The binder covers a greasy patch on the target, where several phenylalanines from loops, helices and a strand crowd together, and the neighbouring loop and strand, which carry much more charge. The target is a BrnT family toxin from Candidatus Blackburnbacteria, and the binder is a nanobody. BrnT proteins are typically the toxin half of a bacterial toxin-antitoxin pair. Everything below is computed, not measured: the structures are models, and the binding effects are predictions from scoring those modelled interfaces.

Target sequence: MPKPVDLSTIEGFDWDEANTIHIAKHNVDPKEAEEVFFDPRYKTIDDPKHSKTEERFVVYGKTGTERLLTVVFTVRSRKFRVVSARDMNREERRLYGKET

Starting nanobody: QVQLVESGGGLVQPGGSLRLSCAASGFTSSISNAGWYRQAPGKQRELVARFNVFGLTLYADSVKGRFTISGDNAKNTVYLQMNSLKPEDTAVYYCNAGRGGKSPDEDGEEYWGQGTQVTVSS

A model of the two together, with the target as the first chain:
């Protein structure tokens, strides 16, 4: 069973006006930010599935339209709360594997 | 080494149902990041349904409520149950599995199957 619903499963995303407006400053909407979490080749610094703190985490990934984003998030009440989402800079694209 | 093999495609009338299977071999762990994509002739490949390592699922708007993605860890198999099929669902369906990187030194991996044809026609 590839669906791990019986463990520390995340229940969804925590969106409100504040974080939606914040990422809109970078022309990112919530759907684009969420798609990064489904990129088969995503890259993250920490594994938020195993974290029990309210630390910030970073995921690098690609949207369905091939846009490369850096997403900063926290885990709150078993939901991902996106704090920031913007286009990757040059160094981040190198870490993700899109530039040499 | 890792191999994904799709099956279950075929010809079906509008309103009908099909269940696609994607059998994985060569994986050292259970499938936890996998999904289905489709490509119609002359179109770009598009996401249909996917689940990730965190247990979340994502569906294309065009298939929500009609398609269901699921899996069976014992068989290392991912399924796509397709109900209320429409001619617009006609495409080659591809299974995709991935493994993300957890550090700067660990690259992500991605695998594709060879596809199974689904044709919805009278």
């Amino acid at each position: 069973m590839p669906k791990p619903v019986d463990l520390s499963t995340i229940e969804g995303f925590d969106w409100d006006e504040a974080n939606t407006i914040h990422i809109a400053k970078h022309n990112v909407d919530p759907k684009e930010a969420e798609e990064v979490f489904f990129d088969p080749r995503y890259k993250t610094i920490d594994d938020p599935k195993h974290s029990k703190t309210e630390e910030r985490f970073v995921v690098y990934g690609k949207t369905g339209t091939e846009r490369l984003l850096t997403v900063v998030f926290t885990v709150r009440s078993r939901k991902f709360r996106v704090v920031s989402a913007r286009d990757m800079n040059r160094e981040e694209r190198r870490l993700y594997g899109k530039e040499t | 080494q890792v191999q994904l093999v799709e099956s279950g495609g075929g010809l079906v009338q509008p309103g009908g149902s099909l269940r696609l299977s994607c059998a994985a071999s060569g994986f050292t762990s259970s499938i936890s990041n996998a999904g289905w994509y489709r490509q119609a002739p002359g179109k770009q490949r598009e996401l249909v349904a996917r689940f990730n390592v965190f247990g979340l699922t994502l569906y294309a708007d065009s298939v929500k409520g009609r398609f269901t993605i699921s899996g069976d860890n014992a068989k290392n198999t991912v399924y796509l149950q397709m109900n209320s099929l429409k001619p617009e669902d006609t495409a080659v369906y591809y299974c995709n599995a991935g493994r993300g990187g957890k550090s700067p030194d660990e690259d992500g991996e991605e695998y594709w199957g060879q596809g199974t044809q689904v044709t919805v026609s009278s």

Numbering simply runs along each chain as shown, so it won't match the usual antibody schemes.

In the starting model, binder CDR2 lies on the greasy patch. Its F54 packs on target I10 and F80, and its L56 reaches target I10, E11, F13, F38 and F80. Binder R50 and N52 use their side chains to hydrogen-bond the backbone of target F38 and F37. Binder CDR3 runs along the target's 40-44 stretch, where G101 pairs backbone to backbone with Y42 and T44, and D107 forms a salt bridge with K43. Each design below changes one or two residues of the current lead, which at first is this starting nanobody.

The first design carries a single mutation, F54->L, in CDR2. The old phenylalanine packs on target I10 and F80. This design underperforms the current lead by a wide margin in silico, so the lead stays. The model no longer settles on a reliable placement, which leaves no new contacts to read. A likely reason is that leucine lacks the flat aromatic ring that F54 offers this greasy spot.

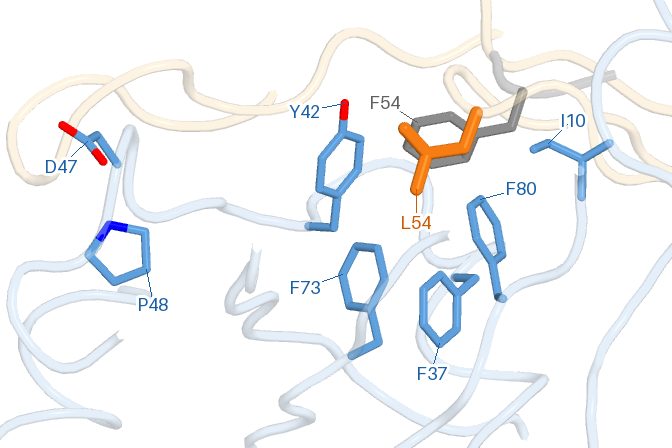
Binder F54->L near target I10, F37 and F80, with the old side chain in gray, the new one in orange and the target's residues in blue. Here and below, any dashes link polar atoms that lie close in one sampled model; the discussion ignores those that don't recur across predictions.

The next design pairs F54->L with G100->A in CDR3. F54 makes the same contacts as before, while G100 only grazes target P40, R41 and Y42. Predicted affinity decreases sharply, and the current lead is unchanged. Again there is no trustworthy binding pose. F54->L gives a similar result alone, so the aromatic loss probably matters here too, and the part played by G100->A can't be separated out.

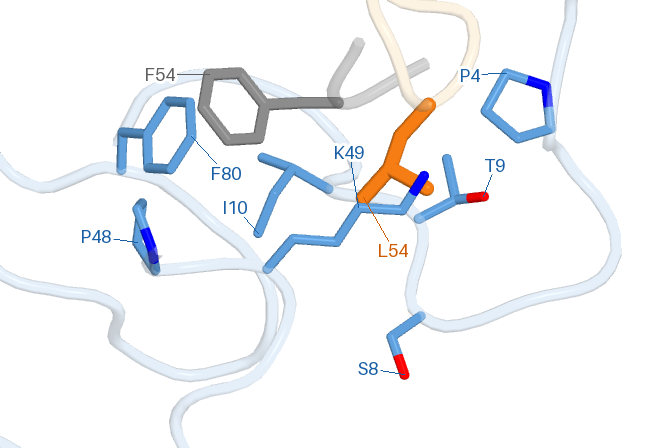
Binder F54->L laid onto the earlier design's pose, with target I10, P48 and F80 among the residues drawn.

Now two mutations land in different loops: R50->M in CDR2 and S103->P in CDR3. The R50 side chain hydrogen-bonds the backbone of target F38 and packs on F38 and P40, while S103 makes only slight contact with target K43 and T44. This design outperforms its parent in silico and becomes the current lead. M50 keeps the packing on F38 and P40 without the hydrogen bond, and P103 packs on target K43 and L95. The whole pose also shifts: the binder's N33 side chain now bonds to the backbone of F38 and D39, while V53's packing on Y42 and the CDR3 contacts of P104 and D107 with K43 disappear. Methionine plausibly suits this greasy surface better than a charged arginine, but neither mutation can be credited on its own.

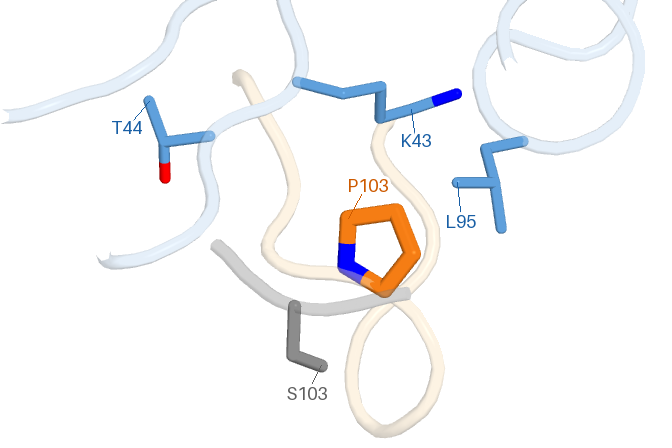
Binder S103->P beside target K43, T44 and L95.

From that lead, the next design combines S30->E in CDR1 with L56->D in CDR2. S30 has no steady contact with the target, whereas L56 sits among target I10, G12, F13, F38 and F80. It is expected to be a much weaker binder, and the current lead holds. No dependable pose comes out of the modelling. Burying a negative charge among phenylalanines is probably costly, though S30->E may contribute as well.

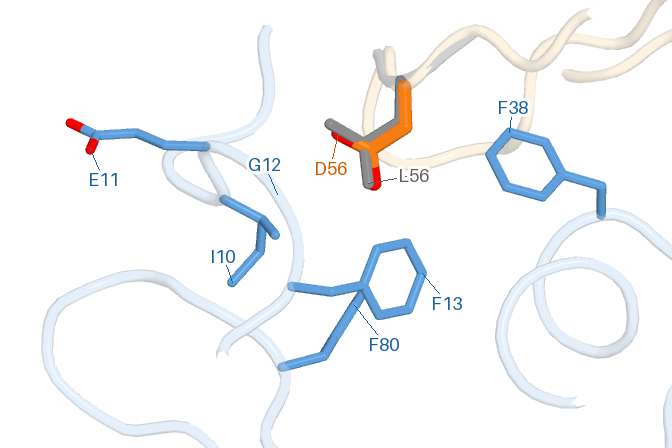
Binder L56->D laid onto the earlier design's pose, with target I10, F13, F38 and F80 among the residues drawn.

L58->F in CDR2 and G98->T in CDR3 come together next. L58 packs on target E35 and F38, and G98 brushes against target P40. In silico, this one underperforms badly and is dropped. The interface can't be modelled with any certainty, so the contacts don't say which mutation does the damage. Both add bulk, which may be hard to fit at one site or the other.

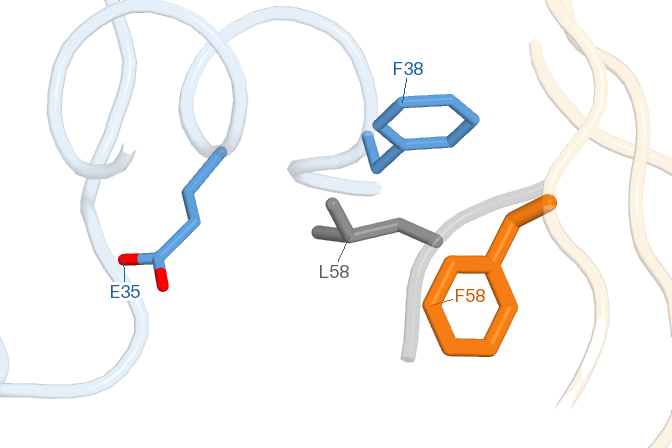
Binder L58->F beside target E35 and F38.

G101->I is a lone mutation in CDR3. The old glycine pairs backbone to backbone with target Y42 and T44. Predicted affinity decreases, clearly but not drastically, and the current lead stays put. I101 packs on Y42, but the backbone pairing is gone, and so are the neighbouring K102 salt bridge with target D46 and the P103 packing on K43. The bulk of isoleucine probably disturbs a close approach that glycine allows.

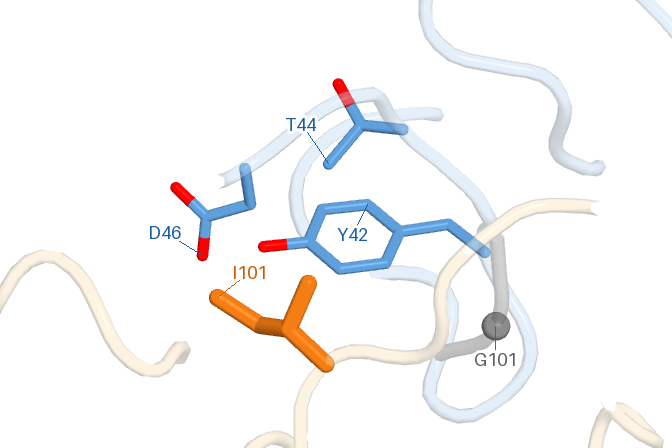
Binder G101->I, with the old binder laid onto the new pose, beside target Y42, T44 and D46.

Two CDR2 neighbours change in the following design, F54->L and L56->K. F54 packs on target I10 and F80, and L56 on target I10, G12, F13, F38 and F80. The result is expected to be a far weaker binder than the current lead, which carries on. The predicted complex is too uncertain to give contacts. A positive charge in a greasy pocket is a plausible problem, on top of the lost aromatic ring, but the two effects are not separated.

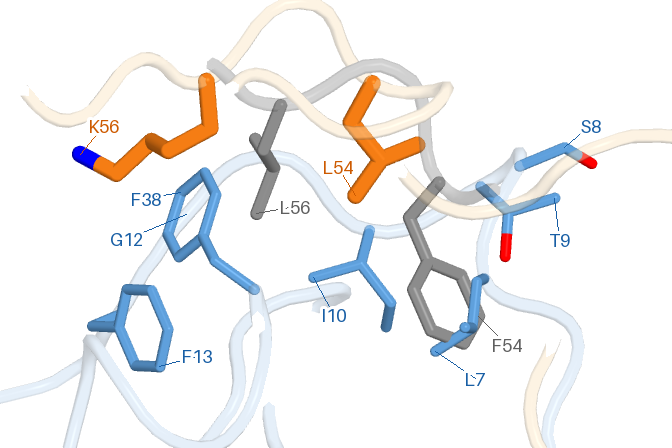
Binder F54->L and L56->K, with target I10, F13 and F38 among the residues drawn.

A34->T in CDR1 joins L56->E in CDR2. A34 has no steady contact with the target, while L56 has the same greasy surroundings as before. This design falls far behind the current lead in silico and goes no further. The model can't place it reliably. Glutamate brings charge to a spot lined by phenylalanines, which likely hurts, although A34->T can't be ruled out as a contributor.

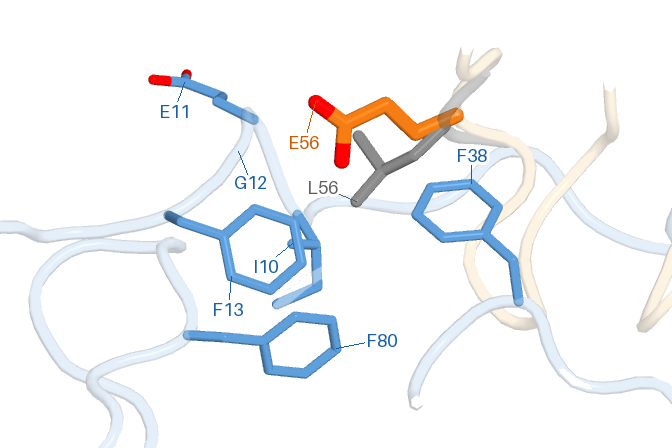
Binder L56->E laid onto the earlier design's pose, with target I10, F13, F38 and F80 among the residues drawn.

Position 54 comes up again, this time alone and with F54->W. The phenylalanine it replaces packs on target I10 and F80. Predicted affinity increases, and this design takes over as the current lead. W54 packs on target L7, I10, F37, Y42 and F80. The larger aromatic side chain probably covers more of the greasy patch.

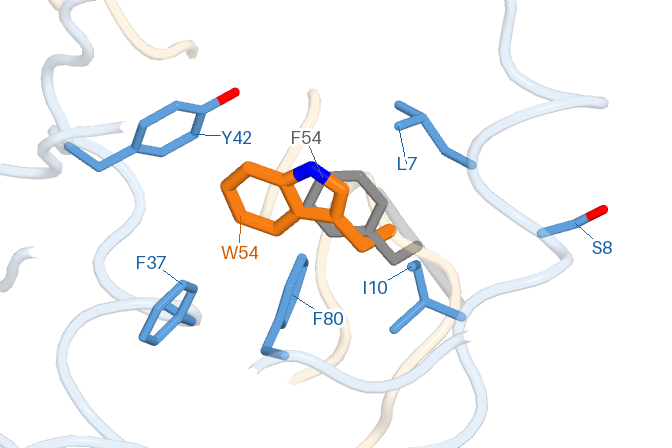
Binder F54->W, with target L7, I10, F37, Y42 and F80 among the residues drawn.

The next pair sits in CDR3: K102->Y and G108->Q. K102 holds a salt bridge with target D46, and G108 makes only light contact with target K43. The design outperforms its parent in silico, so both mutations are carried forward in the current lead. Y102 gives up the salt bridge but packs on target T44, I45 and D46, and Q108 packs on K43. Elsewhere, binder G100 pairs with the backbone of P40, E109 reaches R41 and E110 reaches K98 through salt bridges, while P103 lets go of K43. The broader contact likely outweighs the lost charge pair, but the two mutations share the credit.

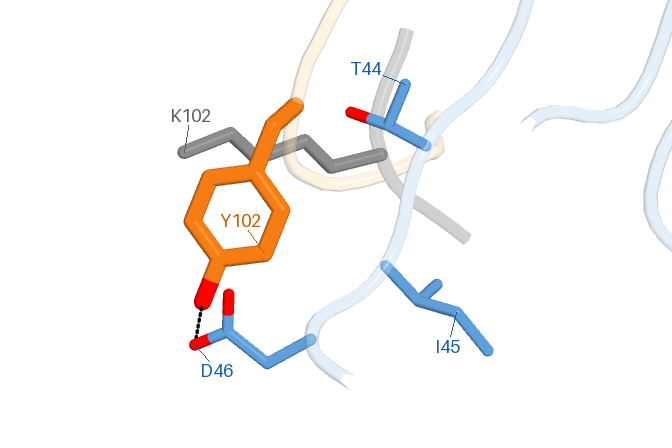
Binder K102->Y beside target T44, I45 and D46.

I31->D in CDR1 then goes with W54->F in CDR2. I31 has no steady target contact, and W54 packs on target I10, F37, Y42 and F80. This is expected to be a much weaker binder, and the current lead survives. No credible pose emerges. Phenylalanine offers less aromatic surface than tryptophan, but an earlier lead carried F54 and still modelled well, so that swap alone may not explain so large a drop.

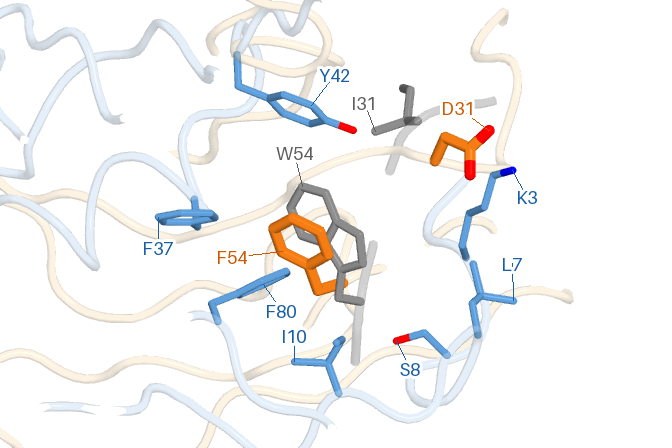
Binder W54->F and I31->D laid onto the earlier design's pose, with target I10, F37, Y42 and F80 among the residues drawn.

G98->Y is another single mutation in CDR3. The glycine just grazes target P40. Predicted affinity decreases by a large amount, and the lead is not replaced. The modelled placement is unreliable, so there are no new contacts to judge. The simplest guess is that a large ring has no room where glycine sits.

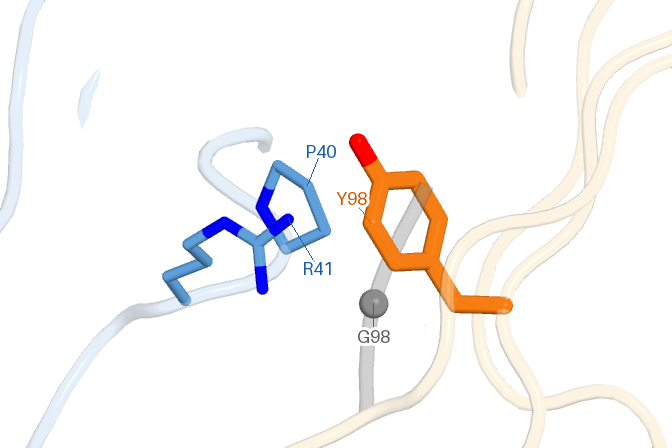
Binder G98->Y beside target P40 and R41.

L56->F tests one more side chain in the greasy pocket, with nothing else altered. L56 packs on target I10, E11, G12, F13, F38 and F80. The design underperforms the current lead by a wide margin in silico and is set aside. The modelling finds no steady arrangement. Phenylalanine is greasy too, so size is the likelier trouble: the ring may be too big for a spot that leucine already fills.

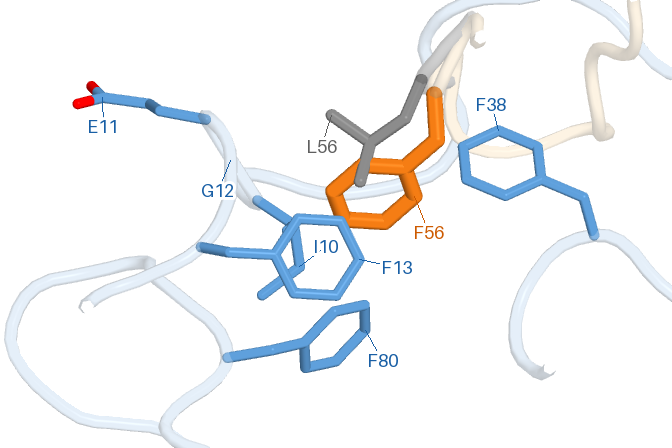
Binder L56->F laid onto the earlier design's pose, with target I10, F13, F38 and F80 among the residues drawn.

I31->D returns, now together with L58->K in CDR2. I31 still lacks a steady target contact, and L58 packs on target E35 and F38. Compared with the current lead, this is predicted to bind far more weakly, so nothing changes. The pose can't be trusted. Lysine might have been drawn to E35, but it gives up leucine's greasy character next to F38, and I31->D muddies any firm conclusion.

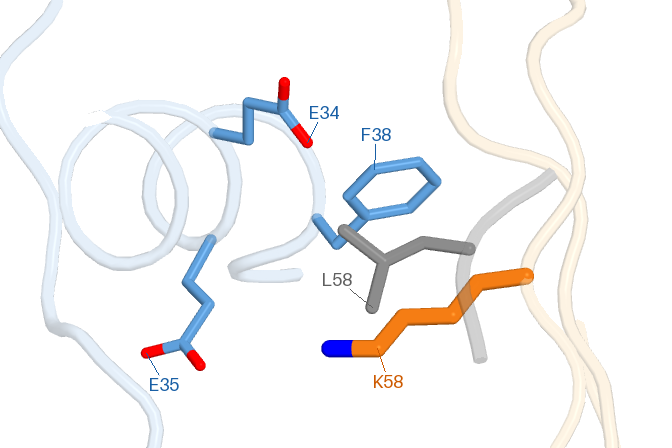
Binder L58->K beside target E34, E35 and F38.

F27->V in CDR1 is combined with L56->T in CDR2. F27 has no steady contact with the target, and L56 fills the same pocket as before. Predicted affinity decreases, though less severely than with the other changes at 56, and the current lead remains. T56 bonds through its side chain to the backbone of target I10 but packs only on F38, and V27 still touches nothing steadily. Binder W54 gains a backbone pairing with I10, while L47 loses its pairing with G64, and E109 and E110 lose their salt bridges with R41 and K98. Threonine is smaller and more polar than leucine, which probably leaves the pocket poorly filled.

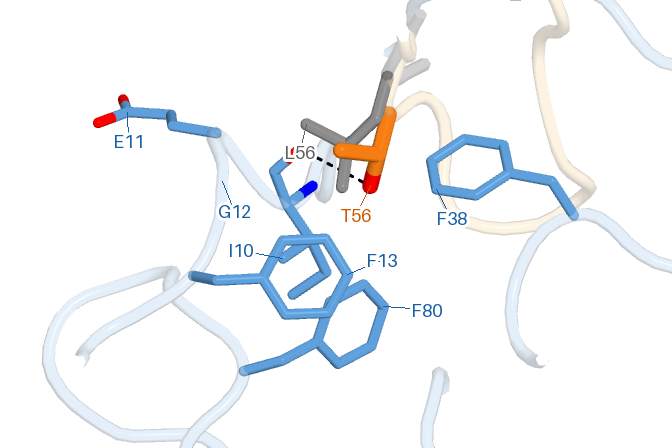
Binder L56->T, with target I10, F13, F38 and F80 among the residues drawn.

The last design joins N33->W in CDR1 with P104->Q in CDR3. The N33 side chain hydrogen-bonds the backbone of target F37, F38 and D39 and packs on F38, D39, P40 and Y42, while P104 packs on target T44. In silico it underperforms the current lead heavily, and it is not kept. No reliable pose is found. Tryptophan is much bulkier than asparagine and probably can't replace that hydrogen bonding, but P104->Q may share the blame.

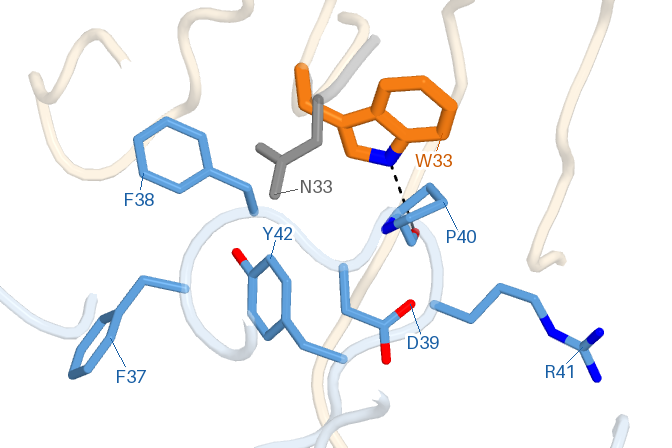
Binder N33->W, with target F37, F38, D39 and P40 among the residues drawn.

The overall best is therefore the lead that carries R50->M, S103->P, F54->W, K102->Y and G108->Q. It is predicted to bind far better than the starting nanobody, though its modelled interface earns only moderate confidence.

Final design: QVQLVESGGGLVQPGGSLRLSCAASGFTSSISNAGWYRQAPGKQRELVAMFNVWGLTLYADSVKGRFTISGDNAKNTVYLQMNSLKPEDTAVYYCNAGRGGYPPDEDQEEYWGQGTQVTVSS

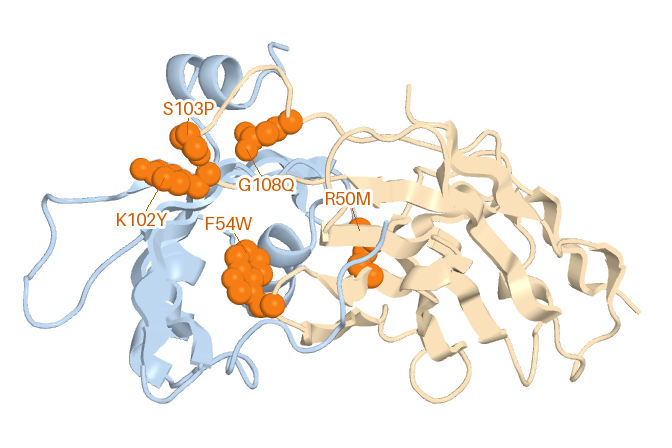
The whole final complex, with the target in pale blue, the binder in pale orange and the side chains that differ from the start as orange spheres.

What this target wants, as far as the predictions go, is a greasy, well-fitted CDR2. At binder position 54 they favor a large aromatic: tryptophan beats phenylalanine, and leucine does poorly every time. Position 56 favors leucine itself, since phenylalanine alone fares badly and aspartate, glutamate, lysine and threonine all lose ground, each alongside another mutation. Position 58 also seems to favor leucine over phenylalanine or lysine, with the same caveat. Methionine at 50 sits well on target F38 and P40, but it arrived together with S103->P.

Around that core, the predictions favor keeping N33, whose side chain holds the target backbone at F37, F38 and D39; its only replacement was tested alongside P104->Q. In CDR3 they favor small glycines at 98 and 101, where the single mutations to tyrosine and isoleucine both cost predicted affinity. Tyrosine at 102 and glutamine at 108 look helpful as a pair, next to acidic E109 and E110, which meet target R41, K62 and K98. The things to avoid are charge in the phenylalanine pocket, extra bulk where glycine sits close to the target, and probably I31->D, which appears only in designs that fare badly but never by itself.